Mutating a nanobody against a UPF0235 protein

The target is UPF0235 protein UT36_C0004G0022, from unclassified Candidatus Peregrinibacteria.

Target sequence: MDKTIPRYYRLKVIPKSSTTELVEIMSDGTLKIRVAAPPEKGKANAELIKFLSNHFGVLKTAITIVSGKSEPLKLIRITK

Starting nanobody, numbered sequentially along the chain: QVQLVESGGGLVQPGGSLRLSCAASGSGGIIILMGWYRQAPGEQRESVASMAIDGIANYADSVKGRFTISRDNAKNTVALQMNSLKPEDTAVYYCHAQRQRLGRVDDYWGQGTQVTVSS

Co-folded model of the target and the binder:
């Protein structure tokens, strides 16, 4: 069983949007993502994880928000 | 392309200390993660310590309390202070980095530095 090297991404998340989508790749490489969900009670984070799961082709359980859970600027970790 | 240059390995007695250093060079993107892996002969490469750009560190259980990782984001350097070294810490230590650029994250590795803990 091989150990998977975790992969980290920096994101900038915009909640309360009409759609969930990648808006742009910022000049420093940060992924700017709008999310069609409000930020409270983890709803925006849940919608974000759903989007990332489809975007990267990984299970939702492989995605962890490691910092910035309540902030627009987020760091995620993907393991598999 | 990112280049990683390690330094600071060597031979020490049990209970001794070493400090490993690594500098990342290359243009563009963000060095989103820096850290250290190690590999002993016949073993799989294992994570030792890492520090993400937000400053949060992670350590293998076997080194917690003995090793301290630090990072200078402006210079893209990472250091590993290794105290209370044990024979089981003997390995080649590899600097590791992840760069996020153009929507991608790629892994980069140093050539490794030998750490030997022996009486």
């Amino acid at each position: 069983m091989d150990k998977t090297i975790p992969r980290y991404y920096r994101l900038k998340v915009i909640p309360k949007s009409s759609t969930t989508e990648l808006v742009e790749i910022m000049s420093d490489g940060t992924l700017k993502i709008r999310v069609a969900a409000p930020p409270e009670k983890g709803k925006a984070n849940a919608e974000l994880i759903k989007f990332l799961s489809n975007h990267f082709g990984v299970l939702k359980t492989a995605i962890t928000i490691v910092s910035g859970k309540s902030e627009p600027l987020k760091l995620i970790r993907i393991t598999k | 392309q990112v280049q990683l240059v390690e330094s600071g390995g060597g031979l020490v007695q049990p209970g001794g200390s070493l400090r490993l250093s690594c500098a990342a060079s290359g243009s563009g993107g963000i060095i989103i993660l820096m850290g250290w892996y190690r590999q002993a002969p016949g073993e799989q490469r294992e994570s030792v310590a890492s520090m993400a750009i937000d400053g949060i560190a992670n350590y293998a259980d076997s080194v917690k309390g003995r090793f301290t990782i630090s990072r200078d984001n402006a210079k893209n350097t990472v250091a590993l202070q290794m105290n209370s070294l044990k024979p089981e810490d003997t390995a080649v230590y590899y600097c590791h980095a992840q760069r996020q650029r153009l929507g991608r994250v790629d892994d980069y590795w140093g050539q490794g530095t030998q750490v030997t803990v022996s009486s």

Nothing here was measured in a laboratory: the structures are predicted, and each effect is judged from a computed assessment of the interface.

1. The first candidate combines I30F in CDR1 with V105E in CDR3, and predicted affinity falls sharply. In the parent, Ile30 rests against target Arg10 and Asp28, while Val105 lies against target Arg7 and Tyr9 and hydrogen-bonds to Arg7 through its backbone. The mutant cannot be placed reliably on the target, so there are no new contacts to read, and neither mutation can be blamed alone. The starting design remains the parent.

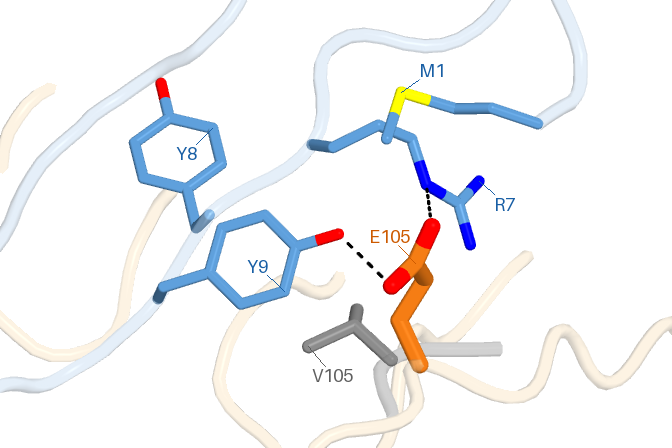
V105E is shown near target Arg7, Tyr8 and Tyr9, with the old side chain in gray, the new one in orange and target residues in blue. Throughout, dashed lines are the polar contacts of just the one model drawn; some don't hold up in repeat predictions, and the text doesn't count them.

2. V105Y, made alone, is predicted to destabilize the complex severely. An aromatic ring replaces the compact valine beside target Arg7 and Tyr9, and no dependable binding arrangement emerges. A plausible inference is that the nanobody backbone runs too close to this target strand to accommodate a long side chain. Val105 stays.

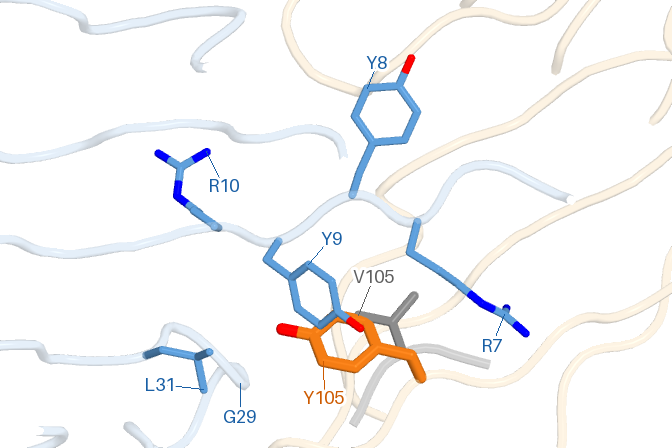
V105Y appears with target Arg7, Tyr8, Tyr9 and Arg10.

3. With G103S in CDR3, the modelled interface deteriorates. The parent's Gly103 only grazes target Tyr9, Ile25, Gly29 and Leu31, whereas serine settles against Ile25. Nanobody Tyr37 also gains a contact with target Ile5. Extra contact need not help: a polar hydroxyl may be a poor match for the largely hydrophobic patch around Ile25. The mutation is dropped.

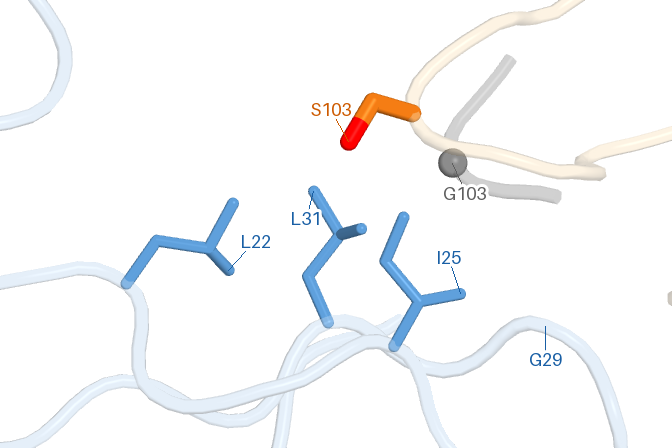
G103S is drawn among target Leu22, Ile25, Gly29 and Leu31.

4. Pairing G103K with D106N, both in CDR3, lowers predicted affinity. Lys103 leans on target Ile25, which glycine hardly reached, while nanobody residue 106 has no lasting target contact as either aspartate or asparagine. A charge near hydrophobic residues is a reasonable suspect, although this candidate does not separate the two mutations. Neither is kept.

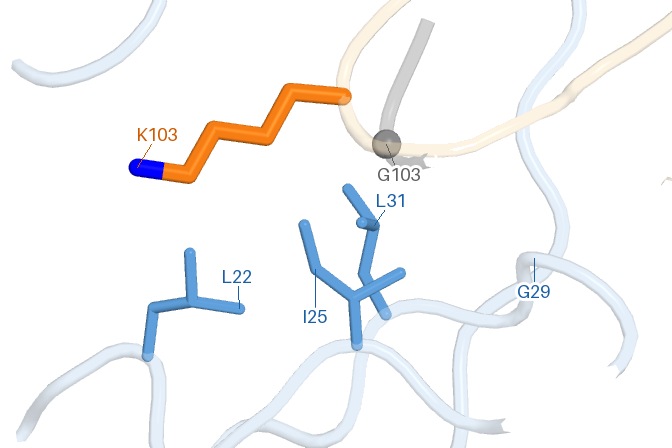
G103K is shown beside target Leu22, Ile25, Gly29 and Leu31.

5. L33Y in CDR1 is predicted to destabilize the complex. Both the old leucine and the new tyrosine sit against target Tyr8, so the contacts do not explain the difference. Leucine may simply fit that ring better than a larger, more rigid aromatic group does. The parent retains Leu33.

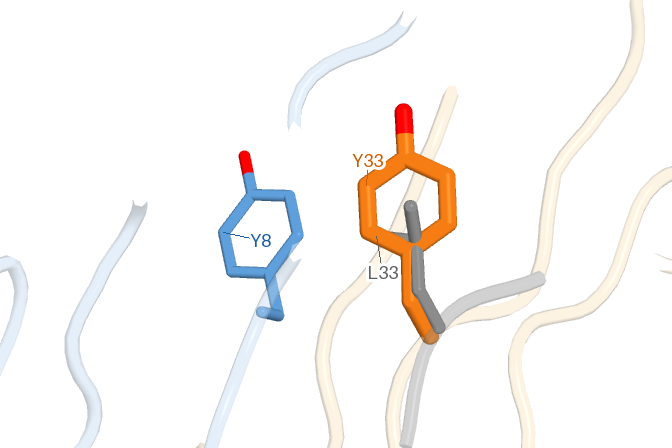
L33Y is pictured next to target Tyr8.

6. G29P in CDR1 comes together with Q98E in CDR3, and the modelled interface deteriorates greatly. Nanobody Gly29 only brushes target Asp28, but Gln98 hydrogen-bonds to the backbone of target Pro6 and Tyr8 and lies along Arg7. The mutant has no trustworthy placement. Glutamate lacks glutamine's hydrogen-bond donor, and proline restricts a backbone that glycine leaves flexible, so either could be responsible. Both are discarded.

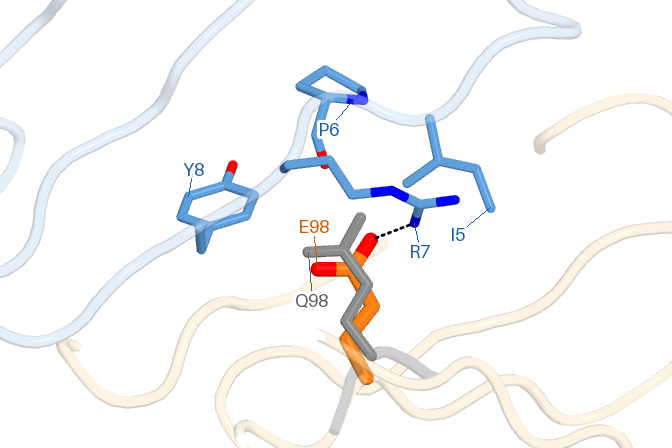
Q98E appears alongside target Ile5, Pro6, Arg7 and Tyr8.

7. L102H in CDR3 leaves predicted affinity about the same. Leucine and histidine alike make only glancing contact with target Ile25 and Gly29. That a polar ring can stand in for a hydrophobic side chain suggests that neither contributes much to the interface. The parent is unchanged.

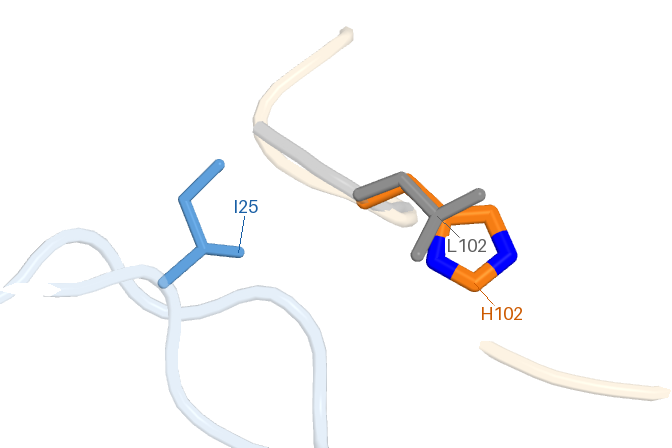
L102H is drawn with target Ile25.

8. Predicted affinity falls with I32L in CDR1. Ile32 nestles among target Tyr8, Tyr9, Arg10 and Leu75. Leucine keeps the other contacts but loses Arg10, and nanobody Gln100 also stops packing against that arginine. Since leucine and isoleucine are isomers of similar hydrophobicity, the likely issue is shape, with branching near the backbone filling this site better. Ile32 is retained.

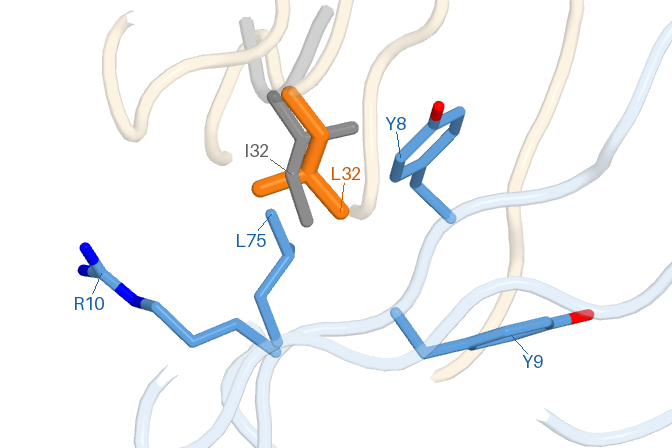
I32L is shown amid target Tyr8, Tyr9, Arg10 and Leu75.

9. Together, D54N in CDR2 and V105E in CDR3 are predicted to destabilize the complex strongly. The parent's Asp54 hydrogen-bonds to target Ser67 and touches Leu75, and Val105 lies against target Arg7 and Tyr9. The mutant's position is too uncertain to interpret. V105E has now featured in two large losses, which casts suspicion on glutamate despite the nearby arginine, though it has not been tested alone. Neither mutation is carried forward.

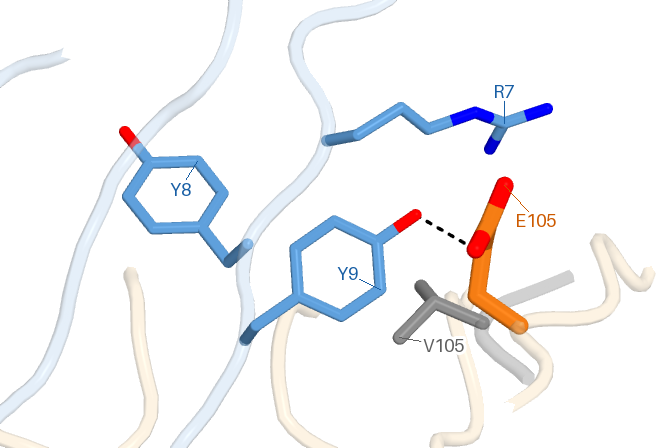
V105E is pictured with target Arg7, Tyr8 and Tyr9.

10. The modelled interface deteriorates with G103R. Where glycine made only faint contact, arginine stretches across target Leu22 and Ile25, and nanobody Tyr37 again meets target Ile5. As with serine and lysine, the result suggests that this hydrophobic surface offers little to a polar or charged group. Gly103 stays.

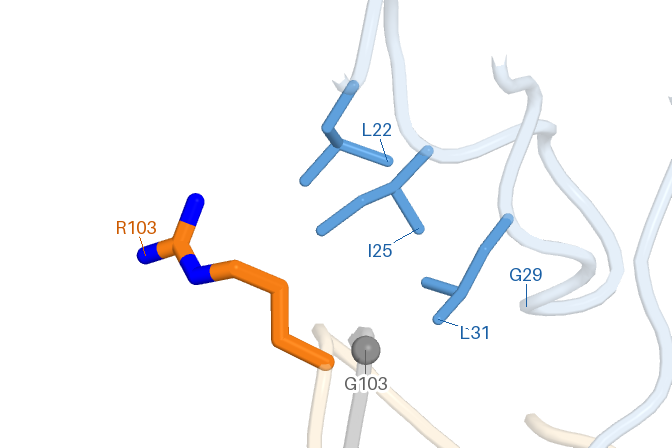
G103R appears among target Leu22, Ile25, Gly29 and Leu31.

11. With L102G in CDR3, predicted affinity rises. Glycine skims target Ile25 and Gly29 just as leucine did, so direct contacts do not account for the gain. Given that histidine made no difference, the benefit may come from backbone freedom, as glycine permits turns that other residues find strained. This candidate becomes the parent.

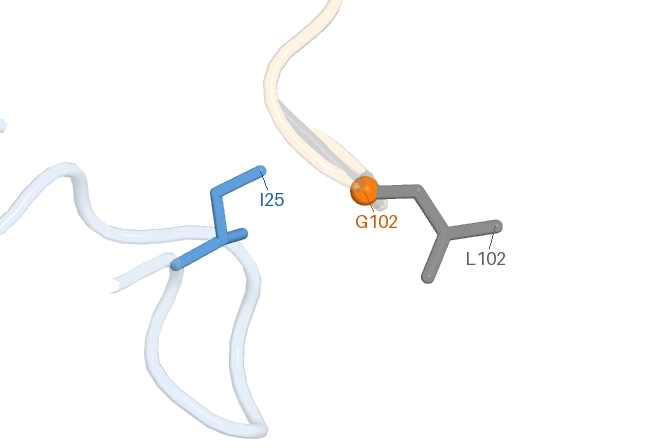
L102G is shown near target Ile25.

12. V105T is predicted to stabilize the complex. In the current parent, Val105 simply packs against target Arg7 and Tyr9. Threonine keeps the Tyr9 contact, adds a side-chain hydrogen bond to Arg7 and recovers the backbone bond to Arg7 seen in the starting design, although nanobody Ile32 loses touch with Tyr9. Threonine supplies a hydroxyl within nearly the shape of valine, which may be why it suits a site where tyrosine did not. Thr105 joins Gly102 in the parent.

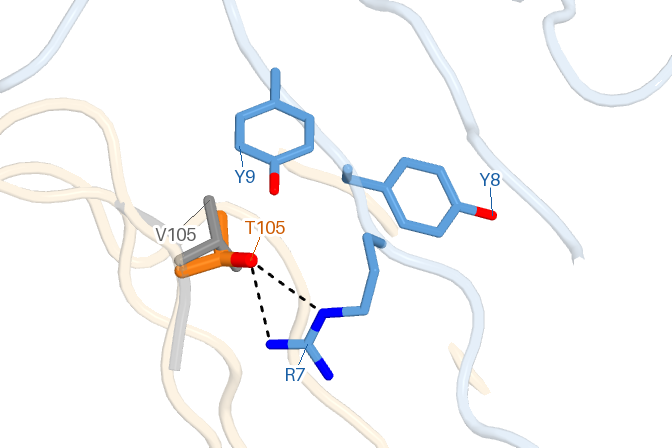
V105T is drawn beside target Arg7, Tyr8 and Tyr9.

13. I30R in CDR1 makes predicted affinity fall. Isoleucine lies against target Arg10 and Asp28. Arginine forms a salt bridge with Asp28 but also brings its positive charge close to Arg10, while nanobody Ile32 regains target Tyr9. Repulsion may outweigh the new attraction, a reminder to check the neighbours of any salt bridge. Ile30 is kept.

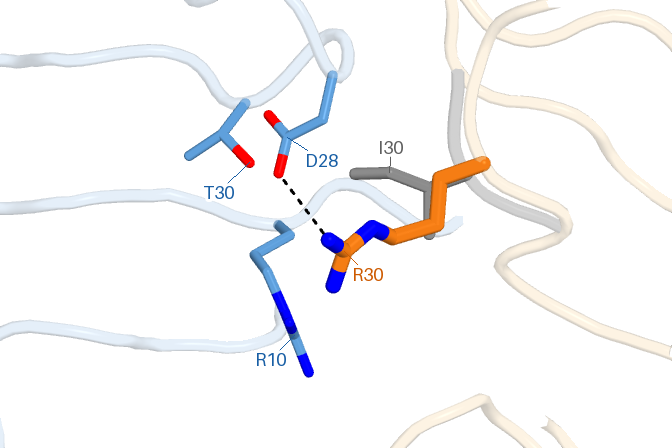
I30R appears with target Arg10, Asp28 and Thr30.

14. After R101Y in CDR3, the modelled interface is about as good as before. Arg101 scarcely reaches target Gly29, and tyrosine makes no persistent contact. This side chain seems to matter little to the interface, which would explain why exchanging a charge for a ring has so little effect. The parent keeps Arg101.

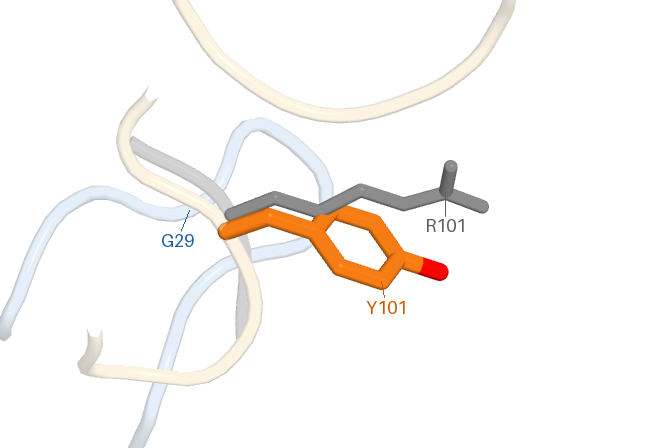
R101Y is pictured near target Gly29.

15. Predicted affinity holds roughly steady with I56R in CDR2. Isoleucine is at the limit of contact with target Val66, and the longer arginine comes to rest against it. A contact at the rim may be worth too little to offset the cost of ordering a flexible side chain. The mutation is not adopted.

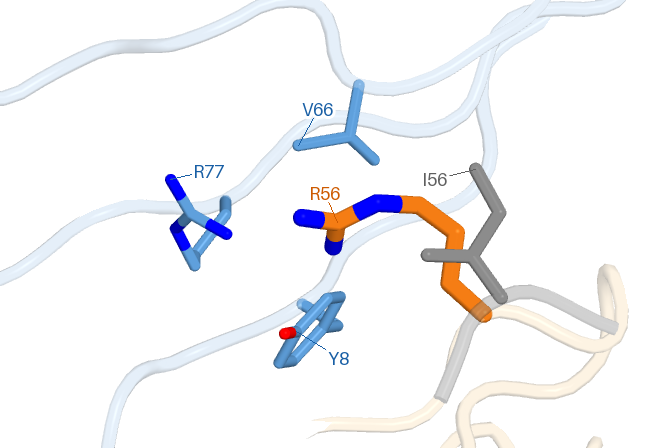
I56R is shown with target Tyr8, Val66 and Arg77.

16. A52P and D54N are made together in CDR2, and the modelled interface improves. Proline sits against target Tyr8 as alanine did. Asn54 stays on target Leu75 but gives up aspartate's packing and hydrogen bond with Ser67. Elsewhere, nanobody Ile53 gains contact with Leu75, and Thr105 gains a hydrogen bond to target Tyr9. Proline might hold the loop in a useful shape, or a neutral amide might be more comfortable beside leucine; the credit cannot be divided. Both mutations enter the parent.

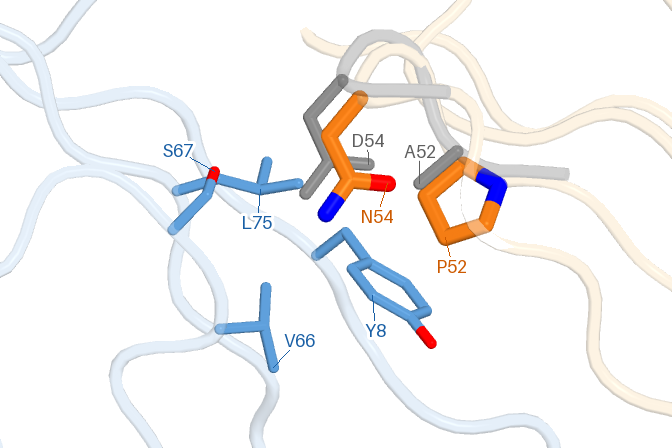
A52P and D54N are drawn with target Tyr8, Val66, Ser67 and Leu75.

17. G103A leaves the predicted stability of the complex essentially unchanged. In place of glycine's faint contacts, alanine meets target Phe56. Nanobody Ile30 gains target Gly29 and Thr30, and Gly102 forms a backbone-to-backbone hydrogen bond with that same glycine. In exchange, nanobody Gln100 loses its packing on Gly29, and Thr105 loses its backbone bond to target Arg7 and its hydrogen bond to Tyr9. A small nonpolar group seems tolerable here, with gains and losses perhaps cancelling. The parent retains Gly103.

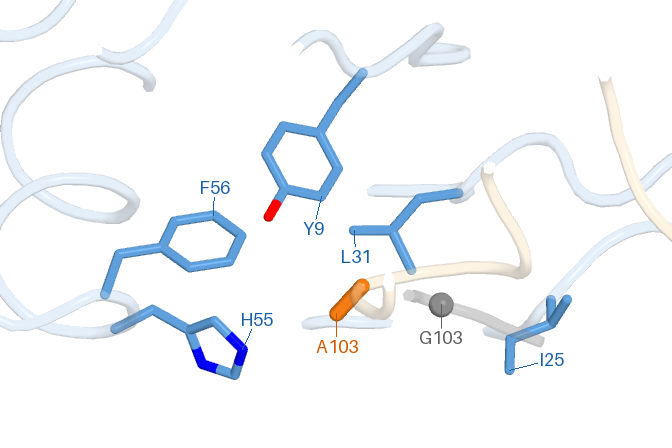
G103A appears among target Tyr9, Ile25, Leu31, His55 and Phe56.

18. P52N in CDR2 is predicted to destabilize the complex. Asparagine keeps proline's contact with target Tyr8 and adds Leu75. Nanobody Asn54 now hydrogen-bonds to target Ser67, while Ile32 and Asp107 pick up target Tyr9 and Ile5, respectively. These additions do not explain the decline. A compact nonpolar residue may suit this hydrophobic spot better, and proline's rigidity may also help. Pro52 stays.

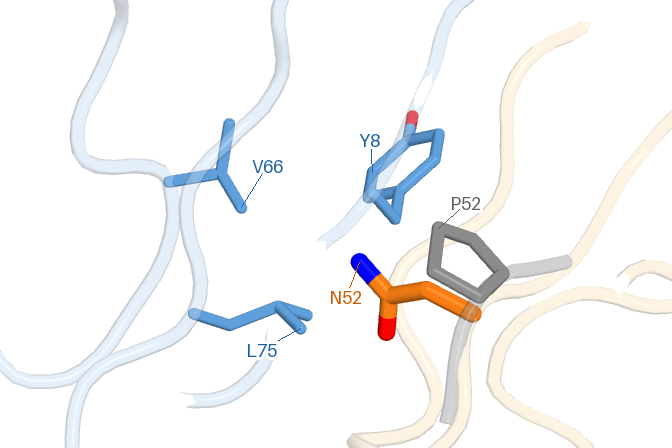
P52N is shown beside target Tyr8, Val66 and Leu75.

19. With I30W in CDR1, predicted affinity falls. Tryptophan preserves isoleucine's contacts with target Arg10 and Asp28 and adds hydrogen bonds to Thr30 and to both the backbone and side chain of Asp28. Nanobody Ile32 and Asp107 again gain target Tyr9 and Ile5. The contacts offer no clear cause, but this result and that of arginine suggest that large side chains fit less well here. The mutation is rejected.

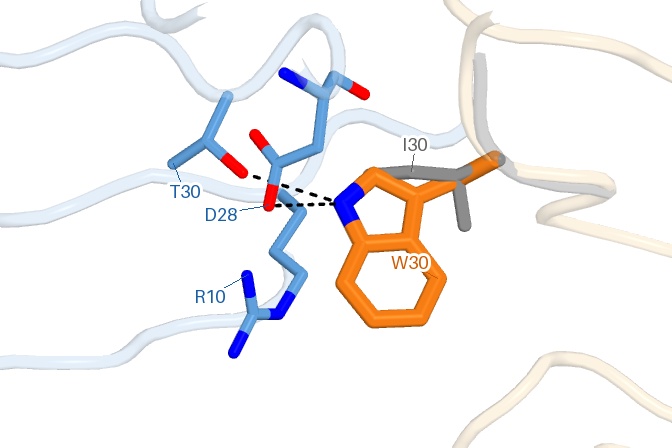
I30W is pictured with target Arg10, Asp28 and Thr30.

The best design overall is candidate 16, which carries A52P, D54N, L102G and V105T. Its interface is modelled with confidence, and its predicted affinity is far above that of the starting nanobody.

Final sequence: QVQLVESGGGLVQPGGSLRLSCAASGSGGIIILMGWYRQAPGEQRESVASMPINGIANYADSVKGRFTISRDNAKNTVALQMNSLKPEDTAVYYCHAQRQRGGRTDDYWGQGTQVTVSS

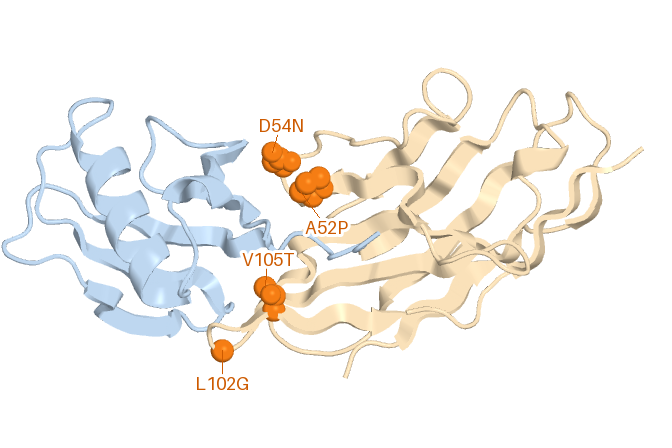
The whole final complex is shown with the target in pale blue, the nanobody in pale orange and the side chains that differ from the start as orange spheres.

The predictions favor a binder that follows the target's Ile5 to Arg10 segment closely. In CDR3, Gln98 hydrogen-bonds to the backbone of target Pro6 and Tyr8, Gln100 does the same with target Arg10 and Gly29, and Asp107 forms a salt bridge with target Arg7. Binder position 105 does best with compact, hydroxyl-bearing threonine, which bonds to Arg7 and Tyr9. Binder His96 and Trp109 cover target Ile5.

Beside these bonds, the predictions favor modestly sized nonpolar side chains: Ile30 against target Arg10 and Asp28, Ile32 among target Tyr8, Arg10 and Leu75, and Leu33 and Pro52 on Tyr8. Target Leu75 is also met by binder Ile53 and Asn54, the latter favored in company with Pro52. Within CDR3, glycine is preferred at 102, and glycine or alanine serves at 103.

The predictions argue against large replacements at binder positions 30, 33 and 105, altered branching at 32, asparagine at 52, and polar or charged groups at 103. Glutamate at 98 or 105 and proline at 29 are suspect, though seen only in paired mutations. On this target, the modelled interface appears to reward close fit and loop shape more than added contacts alone.